# Fitting a minibinder to a RelE/StbE family toxin

The surface covered by this binder spanned two helices and a neighboring strand of a type II toxin-antitoxin mRNA interferase toxin (RelE/StbE family) from Candidatus Shapirobacteria. It mixed hydrophobic side chains with lysines and arginines.

Target sequence: MFTLNPSPKFVRQLAKLTKKNNLLKDCISVVLKTMRNDPFFESLKTRKVLITDRSYWSSRVSGDLRIIWNFNQNQIKIINLYNIGGHTGQNKVYK

Starting binder, an 84-residue miniprotein: QEEEEEEREEYYSEKIRELMRLIADLIIEFAEAGSESSATNRKFDKLTELFFMLEEAEDGSPEEKAKILDKALKLLFEEEEEEQ

In silico complex, binder last:
Amino acid sequence: MFTLNPSPKFVRQLAKLTKKNNLLKDCISVVLKTMRNDPFFESLKTRKVLITDRSYWSSRVSGDLRIIWNFNQNQIKIINLYNIGGHTGQNKVYK
Amino acid sequence: QEEEEEEREEYYSEKIRELMRLIADLIIEFAEAGSESSATNRKFDKLTELFFMLEEAEDGSPEEKAKILDKALKLLFEEEEEEQ
């Protein structure tokens, strides 16, 4: 099982997205549990993405929503969660 | 700058980071629990509020950091008293 290590940005976006939205909160719950067992599980549609000039993994939550993450450089059993949000707005992920 | 002031700055900065790490782990646990109860939702919301309070304090003076640390610990302790 992996340990999930959220960044402040991930926490901020998670709180914003789930505010008064229990359906999305439950979708995210399933995705986080799935990532702890296998971040490359089939339903996550995990793909490598290039943001600015750095490589990240992107896993699907629902619709346009993605979780942007990488493995911790010091410990592979740790997943660093960098962001959660829509990916069609390229300006949002870029900044 | 006096060595004592720098040591206090490092001490409180370290404690803030440690508490933020602990709270972040709790936030993930409650996020994984989902929205099964209003109590779970309230704990999630409270934890995120504490996390941002500590994040904002990282730029504060040692006195401000100490005050926020004390407040955050009291709020966490009060949540334990609300358990059934």

Every structure and binding outcome described here came from computation, and none from experiment.

The binder's first helix lay against target L4, P6 and the stretch from S29 to R36, and the following loop met target N22 and D26. Its second helix ran along target P8, V11, R12, L14 and A15. Each variant was built on, and compared with, the best design so far, called the template. All mutations were in the binder.

## The two contact helices

The first variant combined A24L, A31N, E32Y and F44E. Binder A24 had rested on target P6, A31 had grazed target L14, K25, S29 and L32, E32 had formed a salt bridge with target R36, and F44 had leaned on target L14. Carrying these mutations, the modelled complex appeared far less stable than the template. No reliable pose emerged, so the loss could not be traced to any one change.

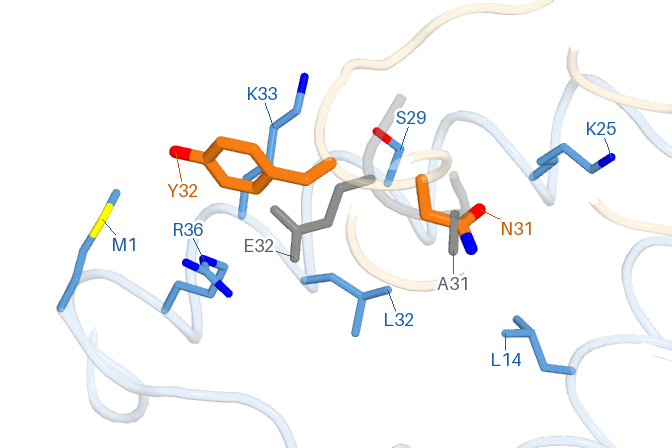
E32Y and A31N laid onto the template's pose near target S29, L32 and R36, with old side chains gray, new ones orange and target residues blue. Here and below, any dashes link polar atoms that lie close in one sampled model; the description keeps to bonds found in a majority of the models.

E55K reversed the charge of a helix 2 residue that had paired with target R12. After this mutation, the binder was predicted to bind about as before. The lysine lay against target P8, and binder N41 gained a hydrogen bond to target N22, which may have offset the lost salt bridge.

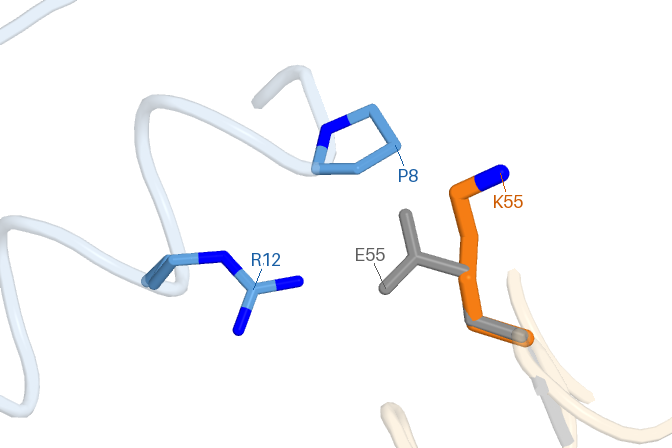
E55K beside target P8 and R12.

F52N put a small polar amide in place of a helix 2 ring that had covered target V11 and R12. In the prediction, the binder ended up binding about as well as before. The asparagine made no lasting contact, while on helix 1, I28 gained target F10 and A24 left target P6. The ring was apparently dispensable.

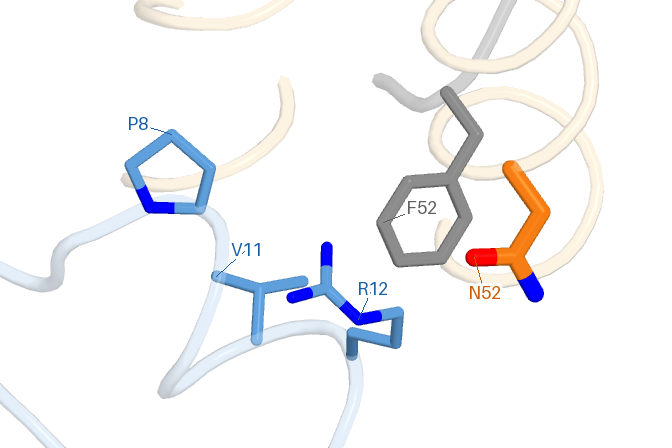
F52N near target P8, V11 and R12.

A24I, S35D, F44H and F52R came together. Binder A24, F44 and F52 had touched target P6, L14 and V11 respectively, and the loop residue S35 had hydrogen-bonded to target D26. All told, this variant was predicted to bind far more weakly. It had no dependable pose, although an aspartate near target D26 and an arginine near target R12 could each have met repulsion.

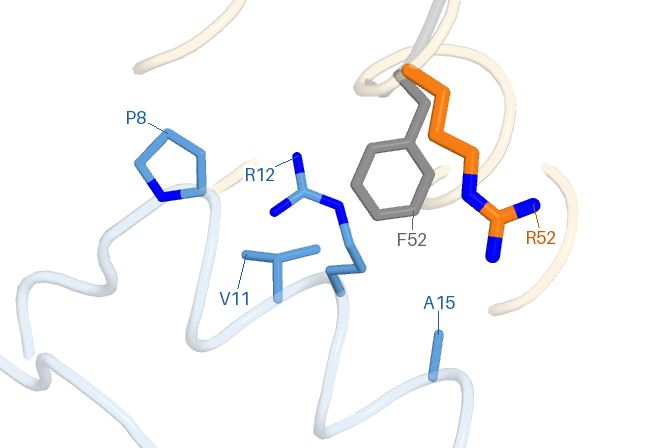
F52R laid onto the template's pose near target V11, R12 and A15.

## The middle of the interface and its flanks

F44Y added a hydroxyl to the helix 2 ring that had rested on target L14. With it, the modelled complex appeared more stable, and this variant became the template. The tyrosine lay against target T18 and K25 and hydrogen-bonded to T18. Elsewhere, binder I27 gained target V11, I28 gained target F10, and F52 moved from target V11 to A15, while A24 and E32 loosened against target P6 and K33. Tyrosine probably suited this partly polar spot because its ring could cover the lysine's carbon chain while its hydroxyl reached the threonine.

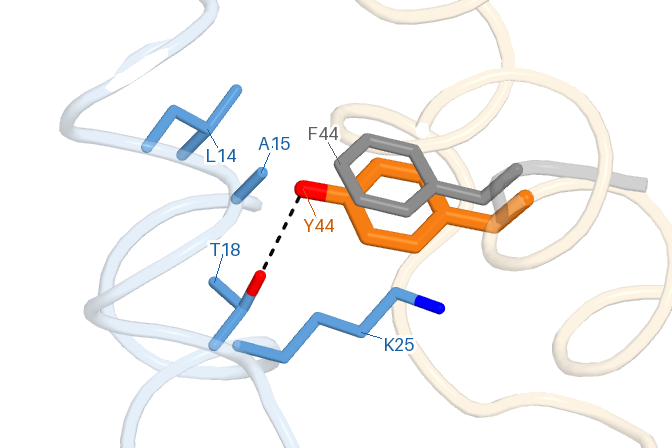
F44Y among target L14, A15, T18 and K25.

E55K was then tried on the Y44 template, where E55 still paired with target R12. This time the binder was predicted to bind more loosely. The lysine again settled on target P8, but binder Y44 slipped from packing on target T18 toward L14, I27 lost target V11, and F52 returned from target A15 to V11. The salt bridge may have helped hold the arrangement that came with tyrosine, which would explain why it mattered less earlier.

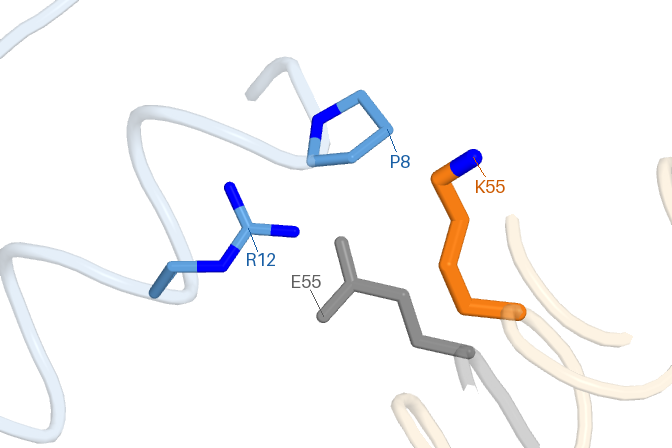
E55K on the Y44 template, beside target P8 and R12.

Y44D replaced the ring lying on target T18 and K25 with a short acidic side chain. The binder ended up with far worse predicted binding. Aspartate only brushed target K25, the pose shifted, and binder I28 lost target F10. A charge complementary to the lysine was apparently no substitute for the ring's reach and surface.

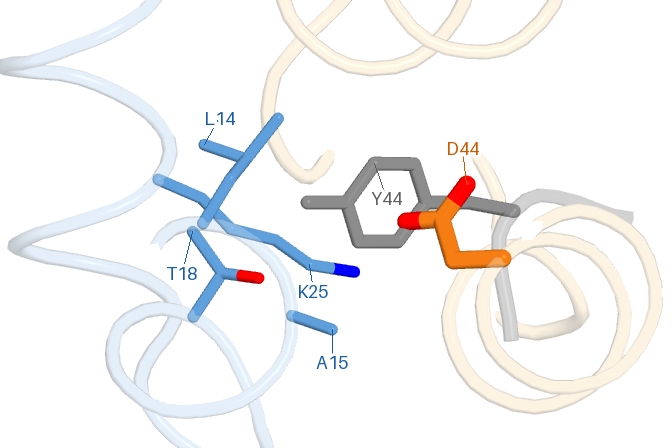
Y44D near target L14, T18 and K25.

Another variant joined A24E, I28L, F51H and F52L. Binder A24 had skimmed target P6 and V11, I28 had nestled against target L4, P6 and F10, F51 had covered target P8 and V11, and F52 had met target R12 and A15. Overall, it was predicted to bind much more weakly, and it found no convincing pose. Polar groups at positions 24 and 51 may have suited the hydrophobic patch poorly, but neither was tested alone.

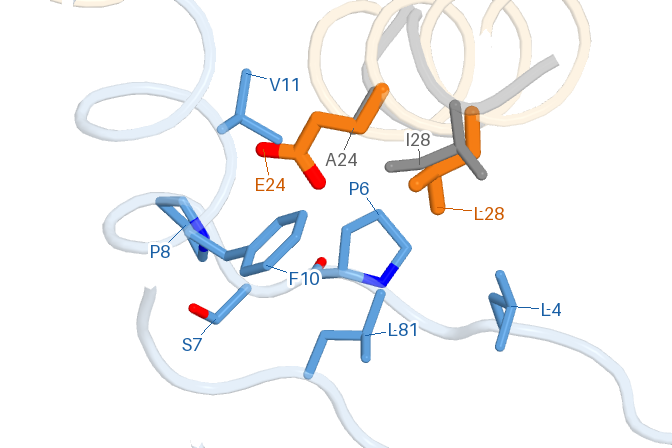
I28L and A24E laid onto the template's pose near target L4, P6, F10 and V11.

F30L trimmed a helix 1 residue that had only grazed target K25. The modelled complex appeared about as stable as the template. Leucine was just as marginal a contact, suggesting that this position contributed little to the interface.

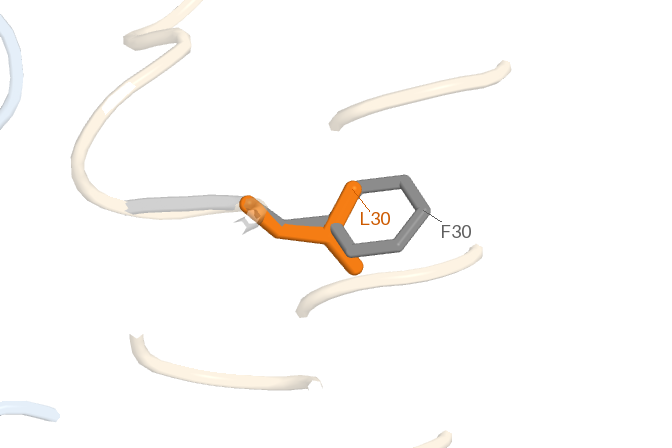
F30L, with no target residue close enough to be drawn.

Y44Q offered a flexible amide where tyrosine had packed on target T18 and K25 and hydrogen-bonded to T18. After the change, the binder was expected to bind more loosely. Glutamine made only glancing contact, and binder I27 and F52 lost target V11 and A15, despite gains between binder E32 and target R36 and between binder N41 and target N22. Hydrogen-bonding ability without a ring seemed insufficient here.

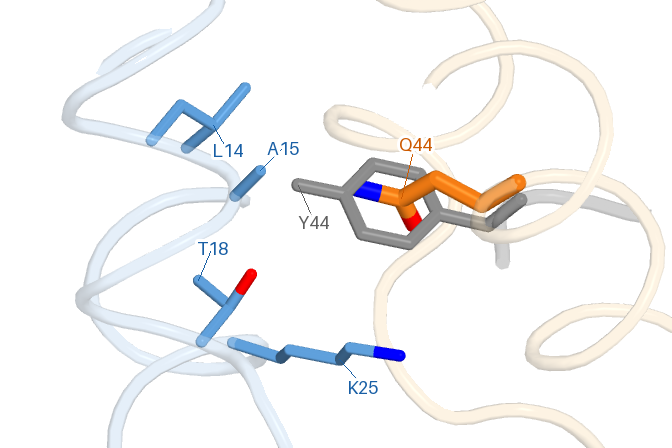
Y44Q near target L14, T18 and K25.

## Helix 1 and its neighbors

A24D, A31I, E32Q and S35D altered helix 1 and the following loop. The two alanines had touched the target only lightly, whereas E32 had paired with target R36 and S35 had hydrogen-bonded to target D26. The binder ended up binding far worse in the prediction. I31 packed against target L14, K25 and S29, but Q32 scarcely reached target R36, binder I28 lost target L4, and F51 lost target P8 and V11. Binder E36 also came close to the like-charged target D26. Added bulk at position 31 may have pried other contacts apart, though the mutations could not be separated.

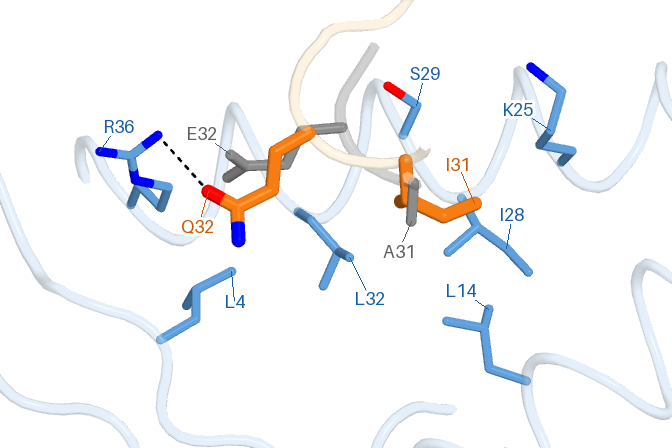
A31I and E32Q near target L14, K25, S29 and R36.

D25E, I28L, A31I and Y44F were combined next. Binder D25 had skimmed target P6, I28 had met target L4, P6 and F10, A31 had sat lightly near target L14 and K25, and Y44 had hydrogen-bonded to target T18. Taken together, they gave far weaker predicted binding. I31 again added packing, but E25 made no steady contact, L28 missed target F10, and F44 kept its packing without the hydrogen bond. Binder I27 also lost target V11. Several small losses may have added up.

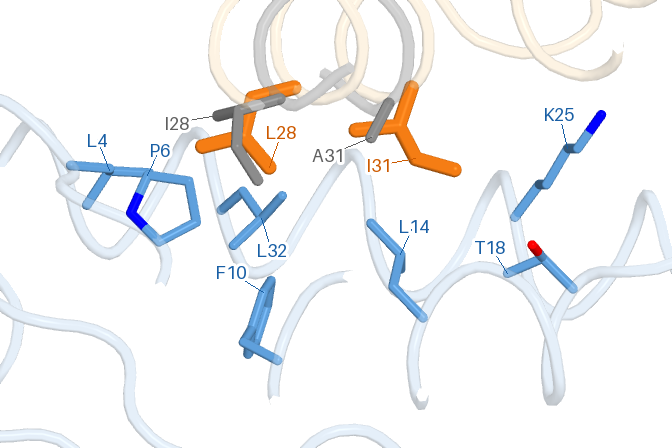
I28L and A31I near target L4, P6, F10, L14 and K25.

## Helix 2 along target R12 and A15

T48S, F52L and E55D shortened side chains along helix 2, accompanied by D70A on helix 3, away from the target. Binder T48 had touched target A15, F52 had covered target R12 and A15, and E55 had paired with target R12. Carrying these mutations, the modelled complex appeared more stable, and all four joined Y44 in the template.

S48 kept target A15, L52 additionally reached target K16, and D55 both packed against target R12 and kept the salt bridge. A70 remained out of contact. Binder D45 gained a salt bridge with target K25, N41 a hydrogen bond to target N22, and A24 contact with target V11. Shorter side chains may have let the helix settle closer, but no single mutation could be credited.

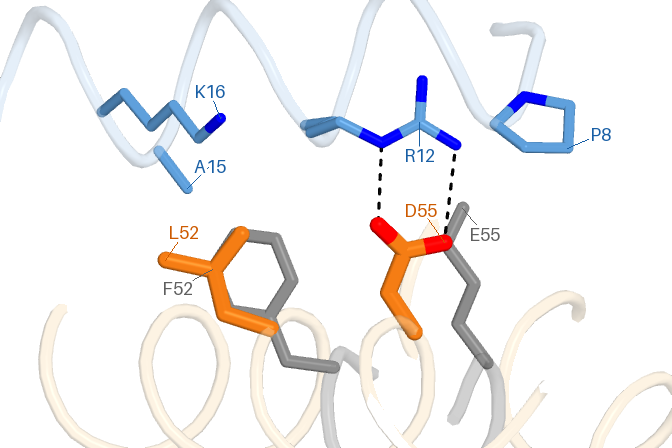
F52L and E55D beside target R12, A15 and K16.

## The end of helix 1 and positions beyond

E32I put a hydrophobic residue where glutamate had paired with target R36, touched target L32 and made backbone hydrogen bonds with target S29 and K33. Afterward, the binder was predicted to bind much as before. Isoleucine kept the bond to target S29 and lay against target L32, K33 and R36, while binder S35 and N41 lost target N22. Packing on the carbon chains of the basic residues plausibly made up for the salt bridge.

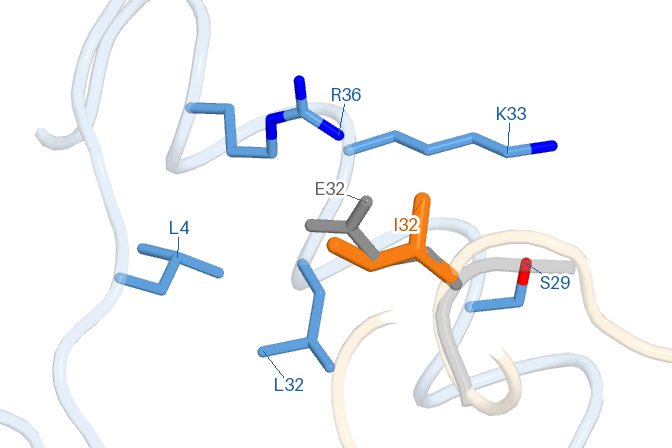
E32I among target S29, L32, K33 and R36.

I28L, E32Q, S35G and Y44P changed the binder residues facing target F10, R36, D26 and T18, respectively. Predicted binding ended up far worse, with no trustworthy pose. Proline removed the tyrosine ring and could have distorted helix 2, although the other mutations may have contributed.

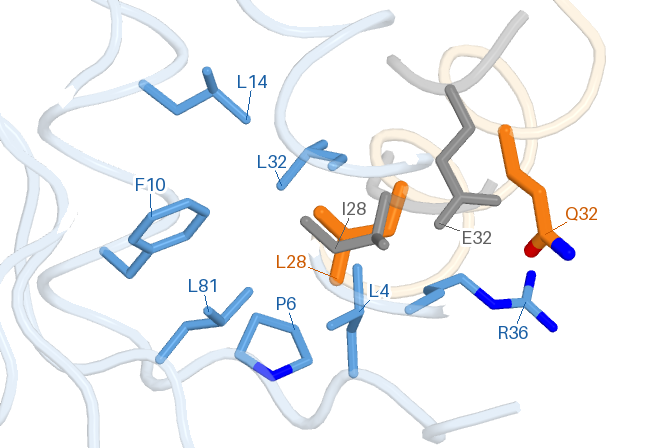
I28L and E32Q laid onto the template's pose near target L4, P6, F10 and R36.

E80L changed a loop residue near the binder's C-terminus that had no lasting target contact. All told, the variant was predicted to bind no differently. Leucine also stayed clear of the target, which probably explained the result.

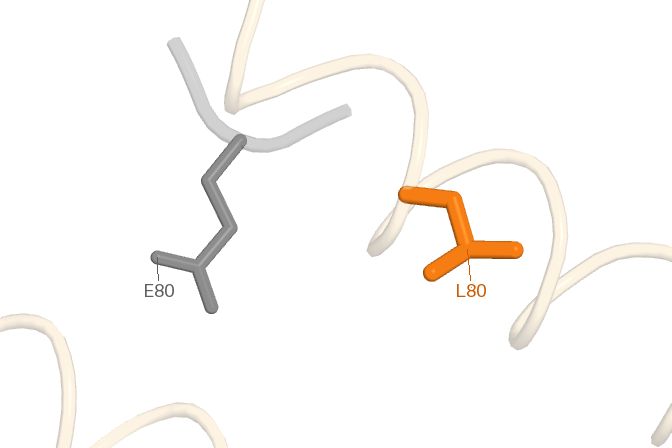
E80L, with the old binder laid onto the new pose and no target residue close enough to be drawn.

I28F, E32L, G34T and L52M formed another variant. Binder I28 had faced target L4, P6 and F10, E32 had paired with target R36, G34 had grazed target D26 and S29, and L52 had covered target R12, A15 and K16. The modelled complex appeared far less stable. F28 additionally reached target L32 and L81, and T34 hydrogen-bonded to target K33. However, the salt bridge to target R36 vanished, M52 missed target R12, S35 lost its backbone bond with target D26, and both S35 and N41 lost target N22. The loop may have been displaced, but the contacts did not single out a cause.

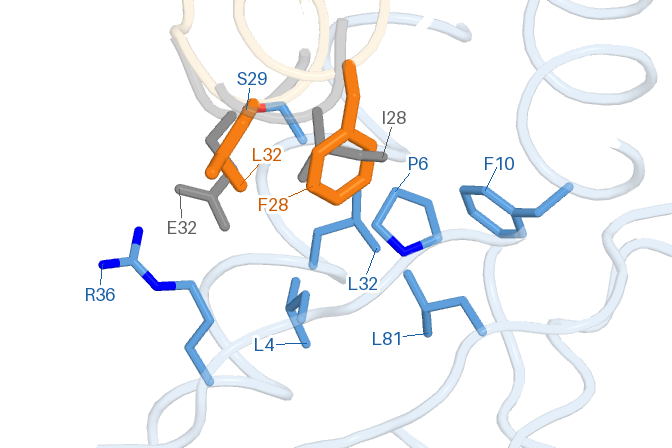
I28F and E32L near target L4, F10, L32, R36 and L81.

A31S, E32D, A33N and N41T were tried together. Both alanines had brushed target S29, E32 had paired with target R36 and touched target L32, and N41 had hydrogen-bonded to target N22 and K25. After these mutations, the binder was expected to bind far more loosely. S31 gained a backbone hydrogen bond with target S29, and N33 stayed peripheral. D32 kept the salt bridge but traded target L32 for K33, T41 lost its hydrogen bonds, and binder I27 left target V11. Those losses, perhaps with weaker helix formation by the new residues, could have accounted for the drop.

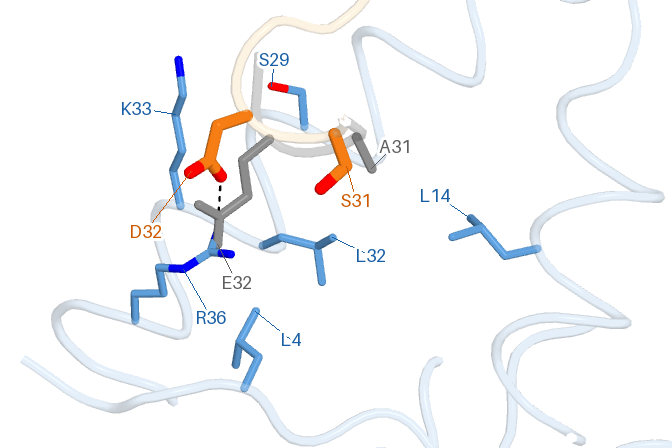
E32D and A31S near target S29, L32, K33 and R36.

A31Y, Y44F, D45K and F51M involved both helices. Binder A31 had skimmed target K25, S29 and L32, Y44 had hydrogen-bonded to target T18, D45 had paired with target K25, and F51 had covered target P8, V11 and R12. The binder ended up with much worse predicted binding and no reliable pose. Crowding at position 31 and repulsion between binder K45 and target K25 were possible causes.

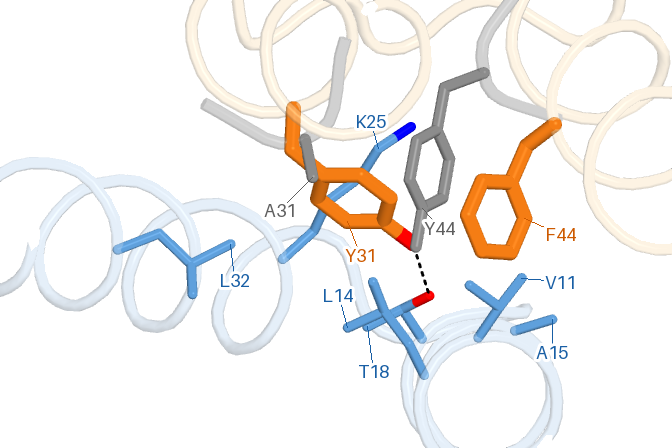
A31Y and Y44F near target L14, T18, K25 and L32.

## The interface as a whole

The best design carried F44Y, T48S, F52L, E55D and D70A. It had a confidently modelled interface and was predicted to bind better than the starting binder.

Final sequence: QEEEEEEREEYYSEKIRELMRLIADLIIEFAEAGSESSATNRKYDKLSELFLMLDEAEDGSPEEKAKILAKALKLLFEEEEEEQ

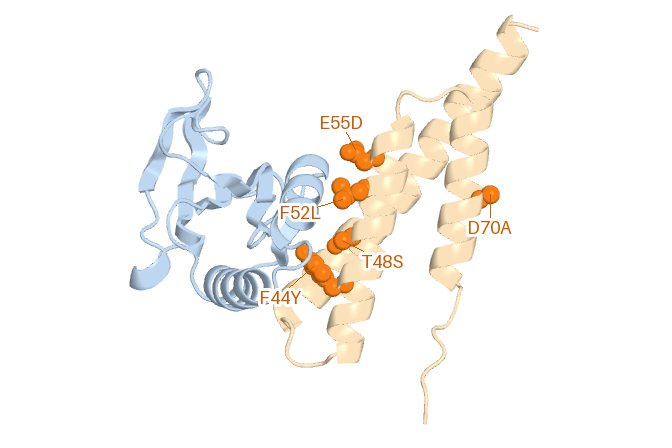
The whole final complex, with the target pale blue, the binder pale orange and side chains that differ from the start as orange spheres.

The predictions most clearly favored tyrosine at binder position 44, against target T18 and K25, over phenylalanine, glutamine or aspartate. They also favored an acid at 55 facing target R12 once that tyrosine was present, and, as part of a group of mutations, compact side chains at 48 and 52 near target A15.

Hydrophobic binder residues A24, I27, I28 and F51 covered the target patch of L4, P6, P8, F10 and V11. Polar S35, N41 and D45 served target N22, K25 and D26. Position 32 accepted either glutamate or isoleucine beside target L32 and R36, while leucine at 30 or 80 made little difference.

The predictions argued against removing the ring at 44 or pairing that tyrosine with lysine at 55. Every variant that enlarged A24 or A31, or replaced I28, S35 or F51, also fared far worse, but each carried other mutations, so those positions call for caution without being shown to be fixed.